Designing a nanobody against dethiobiotin synthetase BioD

Our target was the ATP-dependent dethiobiotin synthetase BioD from Alphaproteobacteria.

Target sequence: MTGLFITATGTGIGKTLLTAALVHQLRHAGRRVQAIKPIISGYAPEDETSDTALLLKAMGRPSSAAADISPWRFAAPLSPDMAAALEGRSLPYQALLDFCRQTMAAPGFTLIEGVGGAFVPLDDRHLVADWIAGLGCPHLLVAGSYLGSLSHSLSCIEGLAHRGLAPSALIVSDNPDHPAAIPLNDSCHSLSRHVSCPIISLPRLDGPDPWAHAPDLLAVLDRLGILAA

Starting nanobody, numbered sequentially along the chain: QVQLQESGGGLVQPGGSLRLSCAASGFTFSDYWMSWVRQAPGEGREWVSSISPRGKKKYYADSVKGRFTIARDNVKNTLYLLMDSLKSDDTAVYYCARTEEEEGILSWGQGTQVTVSS

Co-folded model of the target and the binder:
């Protein structure tokens, strides 16, 4: 399987920016890549700022392709299990796995963006962590940089490790708009004393297509063997 | 202690309008997503609308889109729901909820009754 799962310790801390940046860099290097966000909550078709819209833009695809990369779209901006329940719907876990496996079987490299944090419920029996395990591909864990983020990140890593899901790398994202933001370098330094996986920092990026201006992540991840097919 | 107190419900004719309010205390209101959820008699709960901490993102259930408007005043720590073109199907108890994007519902209000009938 030729894929990489992008998960996080929480929501809104940089999964989509990272995924879009990797899409951009792989495409610029002439490598075949696709990104999917199979489950999105808080989705509106007209919202050009949604995770799905940003990934499509990074891939150079039209907004009409949203269903191709996000088959399960919920309007309520809640966890998938709660959004489904409050919208009178269900999330078919086996169909989710099948969709991802079929996508990874196609030519090229597949980036799979999760929803919320790694331990968010998808349904009564499955978390995002179970989804990662079911696919059997490597994953990156995005962590924030705010007061309390060290404990959140270390707890998440330990929980994943107990499931045999140690991340291939920890991506520490800058969160300067967080009310208790901590300097990115301080977070990375503290985490490096307690984790064995590589740590990569992702700074705050601004502008209309911020993912196009990310530091060279491709060179680092290739050197670590994380993007190997 | 987190407290959410809804007001502004009542009896209204079809096609009428109401404005619901939710006074928030016990937390930093501007840091959280806020939502409206409703429950009709004998029905499950139905999500109605959500608004981001700064008010820049607003989401609506298809059943209310174009008729309801969610708003917040972060100075007064108050959430609003402007309901226009009310239908009998909108009859429900409306709850204010503090939510976290892609996570869950952290706290609930007591609810305010909206009844749409002629």
């Amino acid at each position: 399987m030729t894929g990489l799962f992008i998960t996080a310790t929480g929501t809104g801390i940089g999964k989509t920016l990272l995924t879009a940046a990797l899409v951009h860099q792989l495409r610029h290097a002439g490598r075949r890549v696709q990104a999917i966000k199979p489950i999105i909550s808080g989705y509106a078709p007209e919202d050009e700022t949604s995770d799905t819209a940003l990934l499509l833009k990074a891939m150079g695809r039209p907004s009409s392709a949203a269903a191709d990369i996000s088959p399960w779209r919920f309007a309520a901006p809640l966890s998938p299990d709660m959004a489904a329940a409050l919208e009178g719907r269900s999330l078919p876990y086996q169909a989710l796995l099948d969709f991802c496996r079929q996508t990874m079987a196609a030519p090229g490299f597949t980036l799979i963006e999760g929803v919320g944090g790694a331990f968010v419920p998808l349904d009564d029996r499955h978390l995002v962590a179970d989804w990662i395990a079911g696919l059997g591909c490597p994953h990156l864990l995005v962590a924030g940089s705010y007061l309390g983020s060290l404990s959140h990140s270390l707890s998440c890593i330990e929980g994943l490790a107990h499931r045999g899901l140690a991340p291939s790398a920890l991506i520490v994202s800058d969160n300067p708009d967080h009310p208790a933001a901590i300097p990115l370098n301080d977070s990375c330094h503290s985490l490096s004393r307690h984790v064995s996986c590589p740590i990569i920092s992702l700074p705050r990026l601004d502008g209309p297509d911020p993912w196009a201006h990310a530091p060279d992540l491709l060179a680092v991840l290739d050197r670590l063997g994380i993007l190997a097919a | 202690q987190v407290q959410l107190q809804e007001s502004g419900g009542g009896l209204v004719q079809p096609g009428g309008s109401l404005r619901l309010s939710c006074a928030a205390s016990g937390f930093t209101f501007s840091d959280y997503w806020m939502s409206w959820v409703r429950q009709a008699p004998g029905e499950g709960r139905e999500w109605v609308s959500s608004i981001s901490p700064r008010g820049k993102k607003k989401y609506y259930a298809d059943s209310v889109k174009g008729r309801f408007t969610i708003a917040r005043d972060n100075v007064k720590n108050t959430l609003y729901l402007l309901m226009d073109s009310l239908k009998s199907d909108d009859t429900a108890v409306y709850y204010c909820a503090r939510t976290e994007e892609e996570e869950g519902i952290l706290s609930w209000g007591q609810g305010t009754q909206v009844t749409v009938s002629s």

Every structure and binding outcome here came from a computational prediction, and none was measured.

The first mutant combined Tyr59→His in the nanobody's CDR2 with Glu101→Asn in CDR3, and it ranked lower than the starting design, our initial baseline. Tyr59 had rested against the target's Gly42 and Tyr43, hydrogen bonding to Asp47 and the Gly42 backbone, while Glu101 had only grazed the target. The mutant could not be placed reliably. Losing the tyrosine seemed the likelier cause, but the substitutions were not separated.

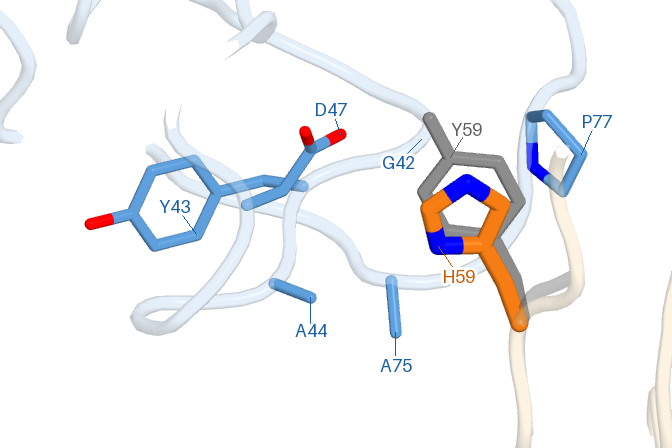
Tyr59→His overlaid on the baseline pose near target Gly42, Tyr43 and Asp47, with the old side chain gray, the new one orange and target residues blue. Throughout, dashed lines are the polar contacts of just the one model drawn; the text goes by what most predictions agree on, which may be fewer bonds.

With Thr99→Gln in CDR3, predicted affinity rose sharply. Threonine had leaned on the target's Leu78; glutamine kept that contact and added a hydrogen bond to the backbone of target Pro77, presumably thanks to its longer reach. Nearby, the binder's Glu102 gained a backbone bond with target Ser79 and no longer sat close to the like-charged Asp51, although hydrogen bonds to target Gly42 and Gly116 disappeared. This mutant became the baseline.

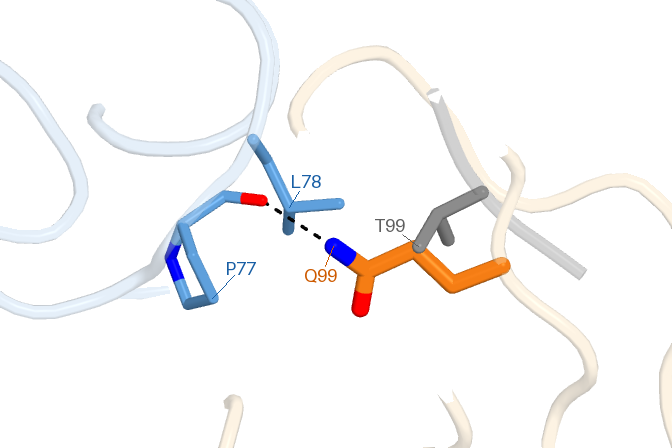
Thr99→Gln beside target Pro77 and Leu78.

Further along CDR3, Ile105→Ala made the modelled interaction much weaker. Isoleucine had nestled against the target's Met82, and with alanine no dependable pose emerged. A lone methyl group was probably too small to cover that hydrophobic surface.

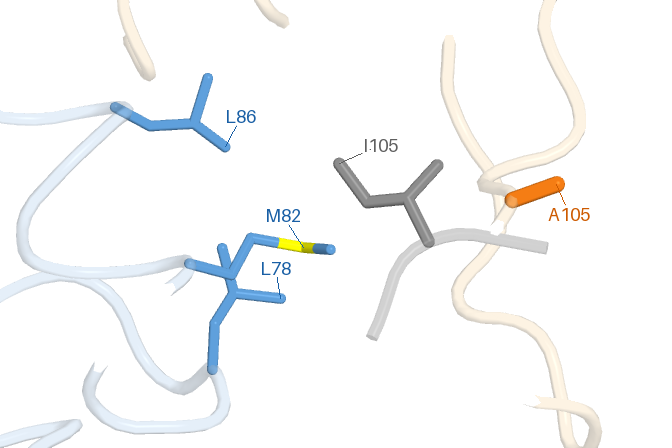
Ile105→Ala overlaid on the baseline pose, with target Leu78, Met82 and Leu86.

Ile105→Leu, at the same position, was predicted to impair binding. Leucine lost the contact with target Met82 and merely brushed Leu78 and Leu86, and the binder's Glu102 lost its backbone bond to Ser79. Since leucine and isoleucine are isomers, shape appeared to matter as well as hydrophobicity.

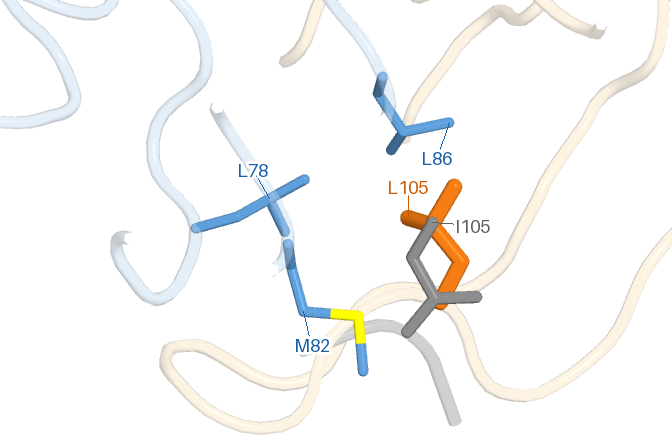
Ile105→Leu among target Leu78, Met82 and Leu86.

The Gln99→Tyr mutant ranked far lower than the baseline. Where glutamine had engaged the target's Pro77 backbone and Leu78, tyrosine left the pose uncertain. Its rigid, bulky ring may have been unable to present a hydrogen bond donor in the same place.

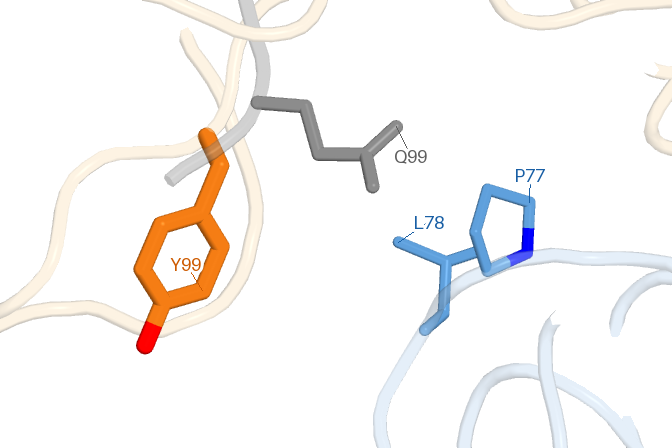
Gln99→Tyr superimposed on the baseline pose beside target Pro77 and Leu78.

Next came Gly104→Phe in CDR3, and predicted affinity decreased. Glycine had scarcely reached the target's Leu78 and Met82. The new ring lay against Met82, and the binder's Ile105 gained contact with Leu78. These added contacts did not explain the decrease.

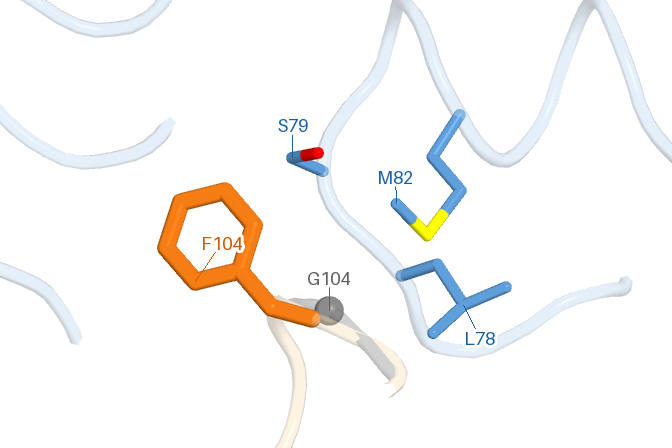
Gly104→Phe near target Leu78, Ser79 and Met82.

In CDR2, Ser50→Val caused a steep fall in predicted affinity. The small serine had sat directly against the target's Pro77, and the mutant had no convincing placement. A branched, nonpolar side chain plausibly crowded the proline.

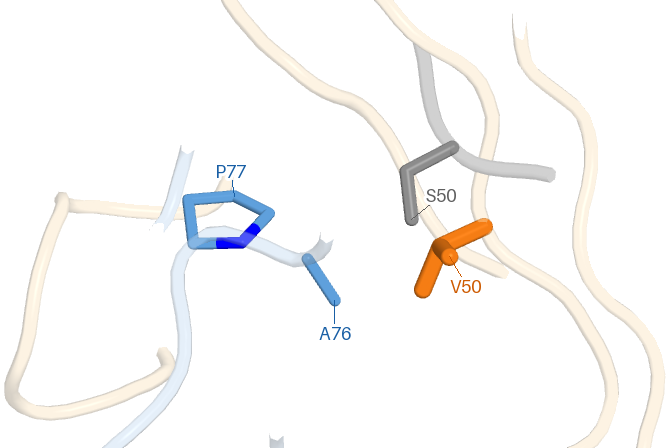
Ser50→Val next to target Ala76 and Pro77.

Glu103→Ser, back in CDR3, left the ranking about the same. Both residues hydrogen bonded to the target's Ser79 through their own backbone, which probably explained why shortening the side chain and removing its charge mattered little. The baseline kept glutamate.

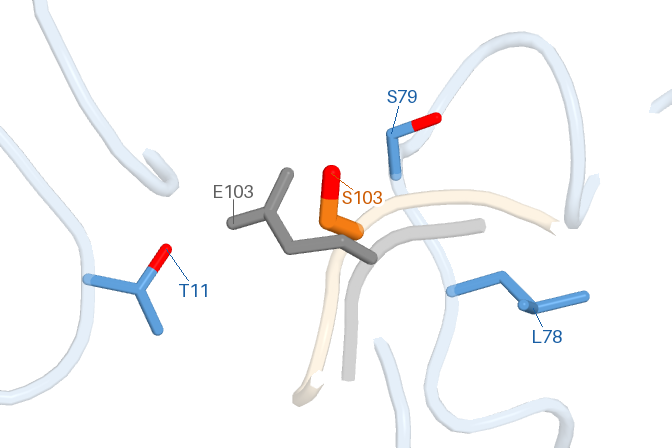
Glu103→Ser with target Thr11, Leu78 and Ser79.

Together, Gln99→Val and Glu102→Met were predicted to impair binding severely. In the baseline, Gln99 had bonded to the target's Pro77 backbone, while Glu102 touched that proline and paired with the Ser79 backbone. No trustworthy pose remained. Valine's side chain could not supply glutamine's hydrogen bond, but either substitution might have been responsible.

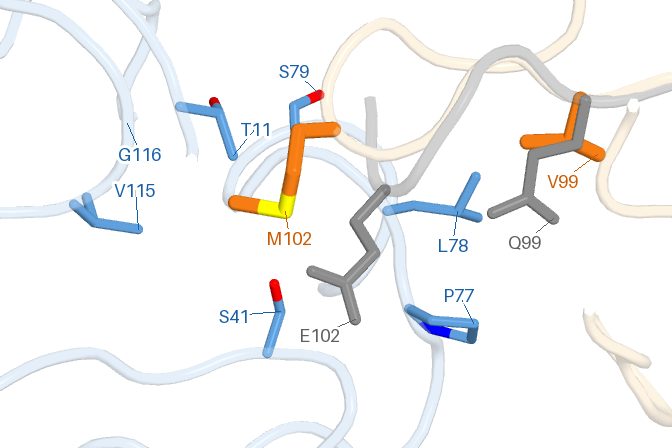
Gln99→Val and Glu102→Met overlaid on the baseline pose, near target Thr11, Pro77, Leu78 and Ser79.

With Gly104→Arg, the modelled interaction got stronger. In place of glycine's glancing contacts, arginine lay along the target's Met82, hydrogen bonded to Ser79 and formed a salt bridge with Asp81. The binder's Ile105 gained contact with Leu78, while Glu102 lost its Ser79 bond. Recall that phenylalanine had also reached Met82, so the benefit likely came from arginine's charged, hydrogen-bonding tip. Arg104 joined Gln99 in the baseline.

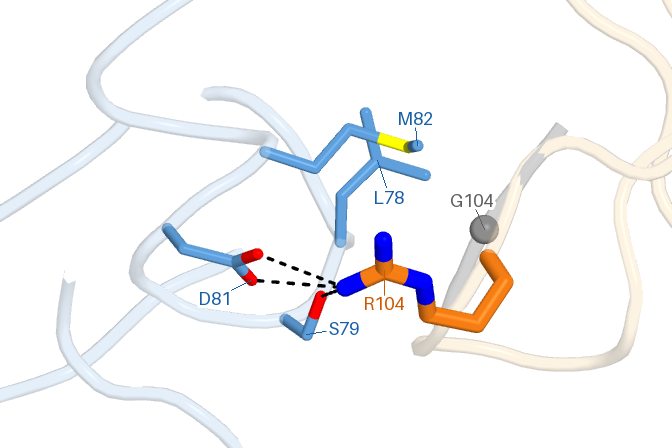
Gly104→Arg alongside target Leu78, Ser79, Asp81 and Met82.

Predicted affinity held roughly steady with Glu103→Asn, which was not kept. Asparagine preserved the backbone pairing with target Ser79 and gained contact with Leu78, but gave up glutamate's other bonding to Ser79 and Thr11. The neighbouring Glu102 left target Pro77, met Val120 and took over hydrogen bonding to Thr11, perhaps compensating.

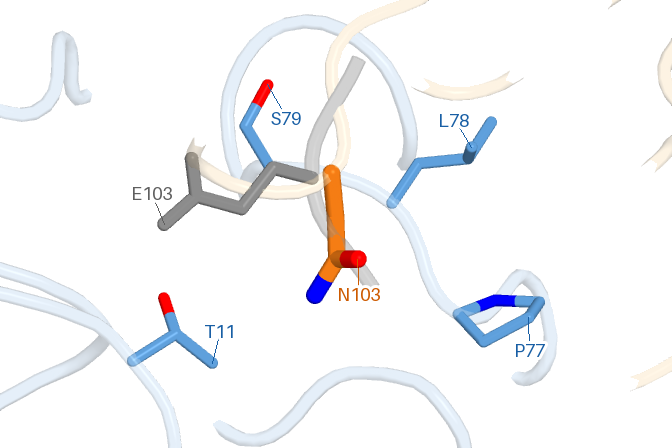
Glu103→Asn near target Thr11, Pro77, Leu78 and Ser79.

Gln99→Leu ranked lower than the baseline. Leucine still pressed against the target's Leu78, but the hydrogen bond to the Pro77 backbone was gone, and contacts shifted at the binder's Glu102 and Glu103. Because leucine is close to glutamine in size, this suggested that the amide itself was valuable.

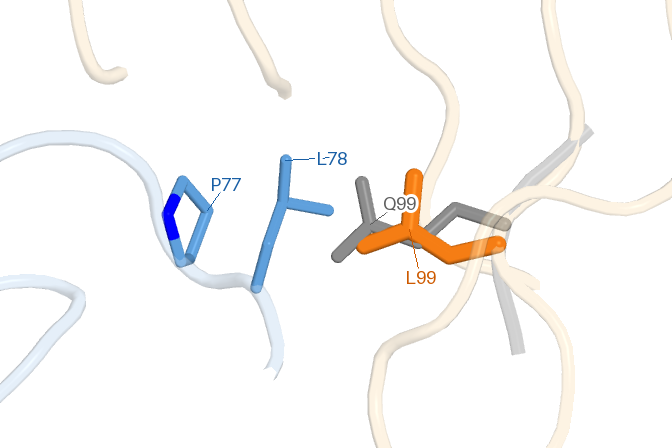
Gln99→Leu beside target Pro77 and Leu78.

When Glu103→Gln was paired with Arg104→Ser, predicted affinity fell. Gln103 retained the bond to target Thr11 and the backbone pairing with Ser79, though not all of the Ser79 bonding. Ser104 only skimmed the surface, losing arginine's salt bridge, hydrogen bond and close fit against Met82, and the binder's Ile105 came away from Leu78. Given the earlier tolerance at position 103, removing arginine was the more probable cause.

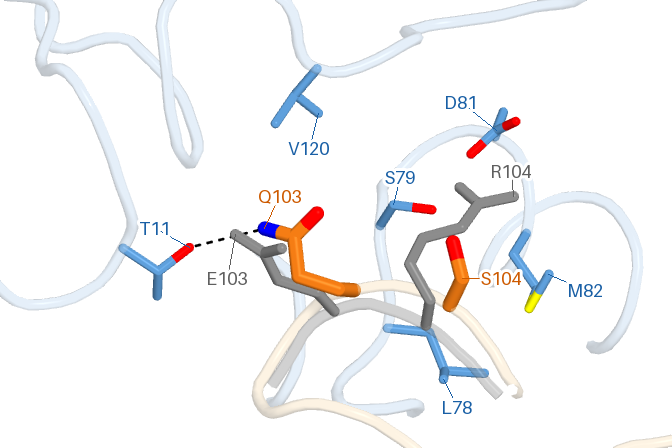
Glu103→Gln and Arg104→Ser with target Thr11, Ser79, Asp81 and Met82.

Ser50→Leu weakened the modelled interaction greatly. With leucine replacing the serine that had met target Pro77, the nanobody found no well-defined position. As with valine, the space seemed unsuited to a larger hydrophobic group.

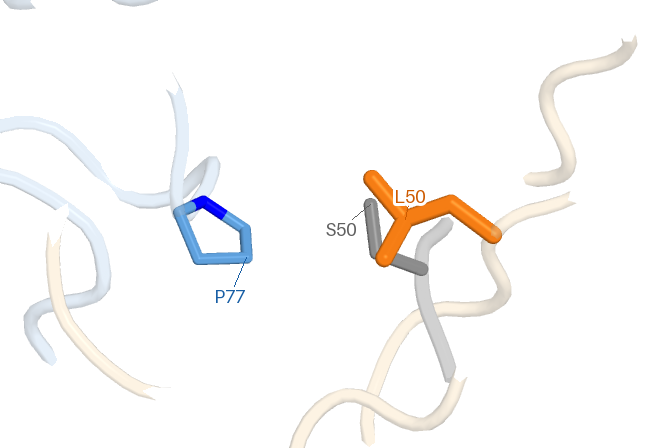
Ser50→Leu next to target Pro77.

The mutant carrying Gln99→Ile and Glu103→Thr ranked far lower. Its pose was too uncertain to show what became of the baseline's bonds to target Pro77, Thr11 and Ser79. Isoleucine's lack of an amide fitted the pattern at position 99, although threonine could have contributed.

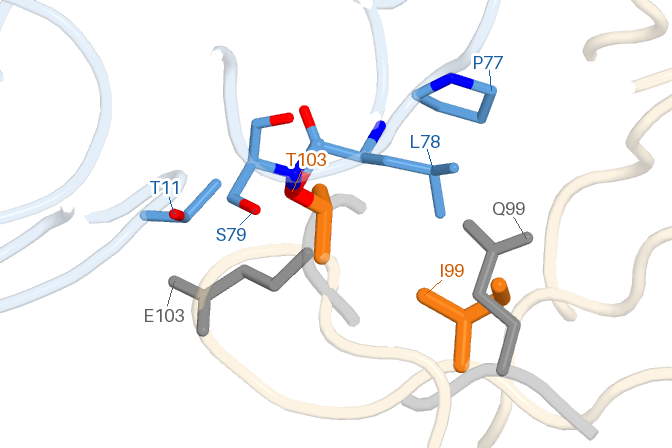
Gln99→Ile and Glu103→Thr among target Thr11, Pro77, Leu78 and Ser79.

Trp33→Met in CDR1, together with Glu100→Asp in CDR3, was predicted to improve binding. Methionine rested on target Pro77 as tryptophan had, and neither residue at position 100 made steady contact with the target. Elsewhere, the binder's Lys57 gained a salt bridge with target Asp47, and Glu102 left Pro77. Glu103 settled against target Leu78, losing its bond to Thr11 and some bonding to Ser79. The new salt bridge may have helped, but neither substitution could be credited alone. Both were carried forward.

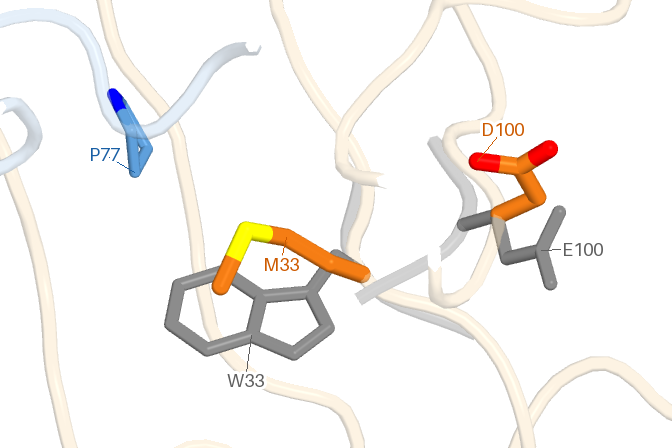
Trp33→Met and Glu100→Asp, shown with target Pro77.

That mutant was the best design overall. Carrying Trp33→Met, Thr99→Gln, Glu100→Asp and Gly104→Arg, it ranked far higher than the start and had a confidently predicted interface.

Final sequence: QVQLQESGGGLVQPGGSLRLSCAASGFTFSDYMMSWVRQAPGEGREWVSSISPRGKKKYYADSVKGRFTIARDNVKNTLYLLMDSLKSDDTAVYYCARQDEEERILSWGQGTQVTVSS

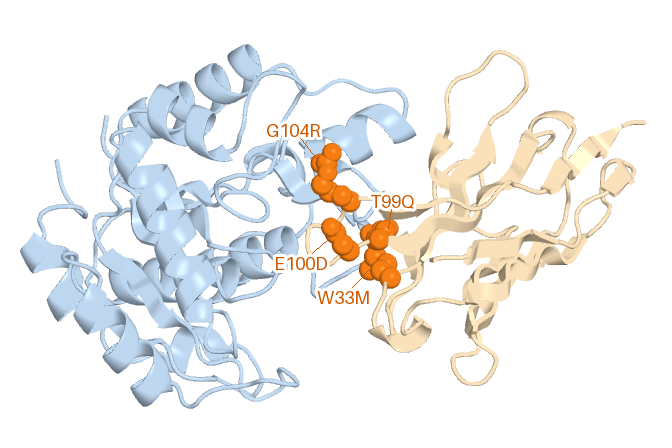
The final complex, with the target pale blue, the binder pale orange and side chains that differ from the start as orange spheres.

So what did this target want from a binder? The predictions favored a close fit around its stretch from Pro77 to Met82. In CDR3, that meant glutamine at 99 to reach the Pro77 backbone, a long, positive arginine at 104 for Ser79 and Asp81, and hydrophobic isoleucine at 105 against Leu78 and Met82. Position 103 paired with Ser79 through its backbone and accepted serine or asparagine.

Around target Pro77, the favored binder placed a small Ser50, Met33, and the aromatic rings of Tyr59 and framework Trp47, the latter also reaching Ala75, Ala76 and Leu86. Its Lys57 and Lys65 matched the target's acidic Asp47 and Glu46, although these lysines and Trp47 were never varied. The predictions argued against larger hydrophobic residues at 50, giving up the amide at 99, phenylalanine or serine in place of arginine at 104, and shrinking or reshaping the isoleucine at 105.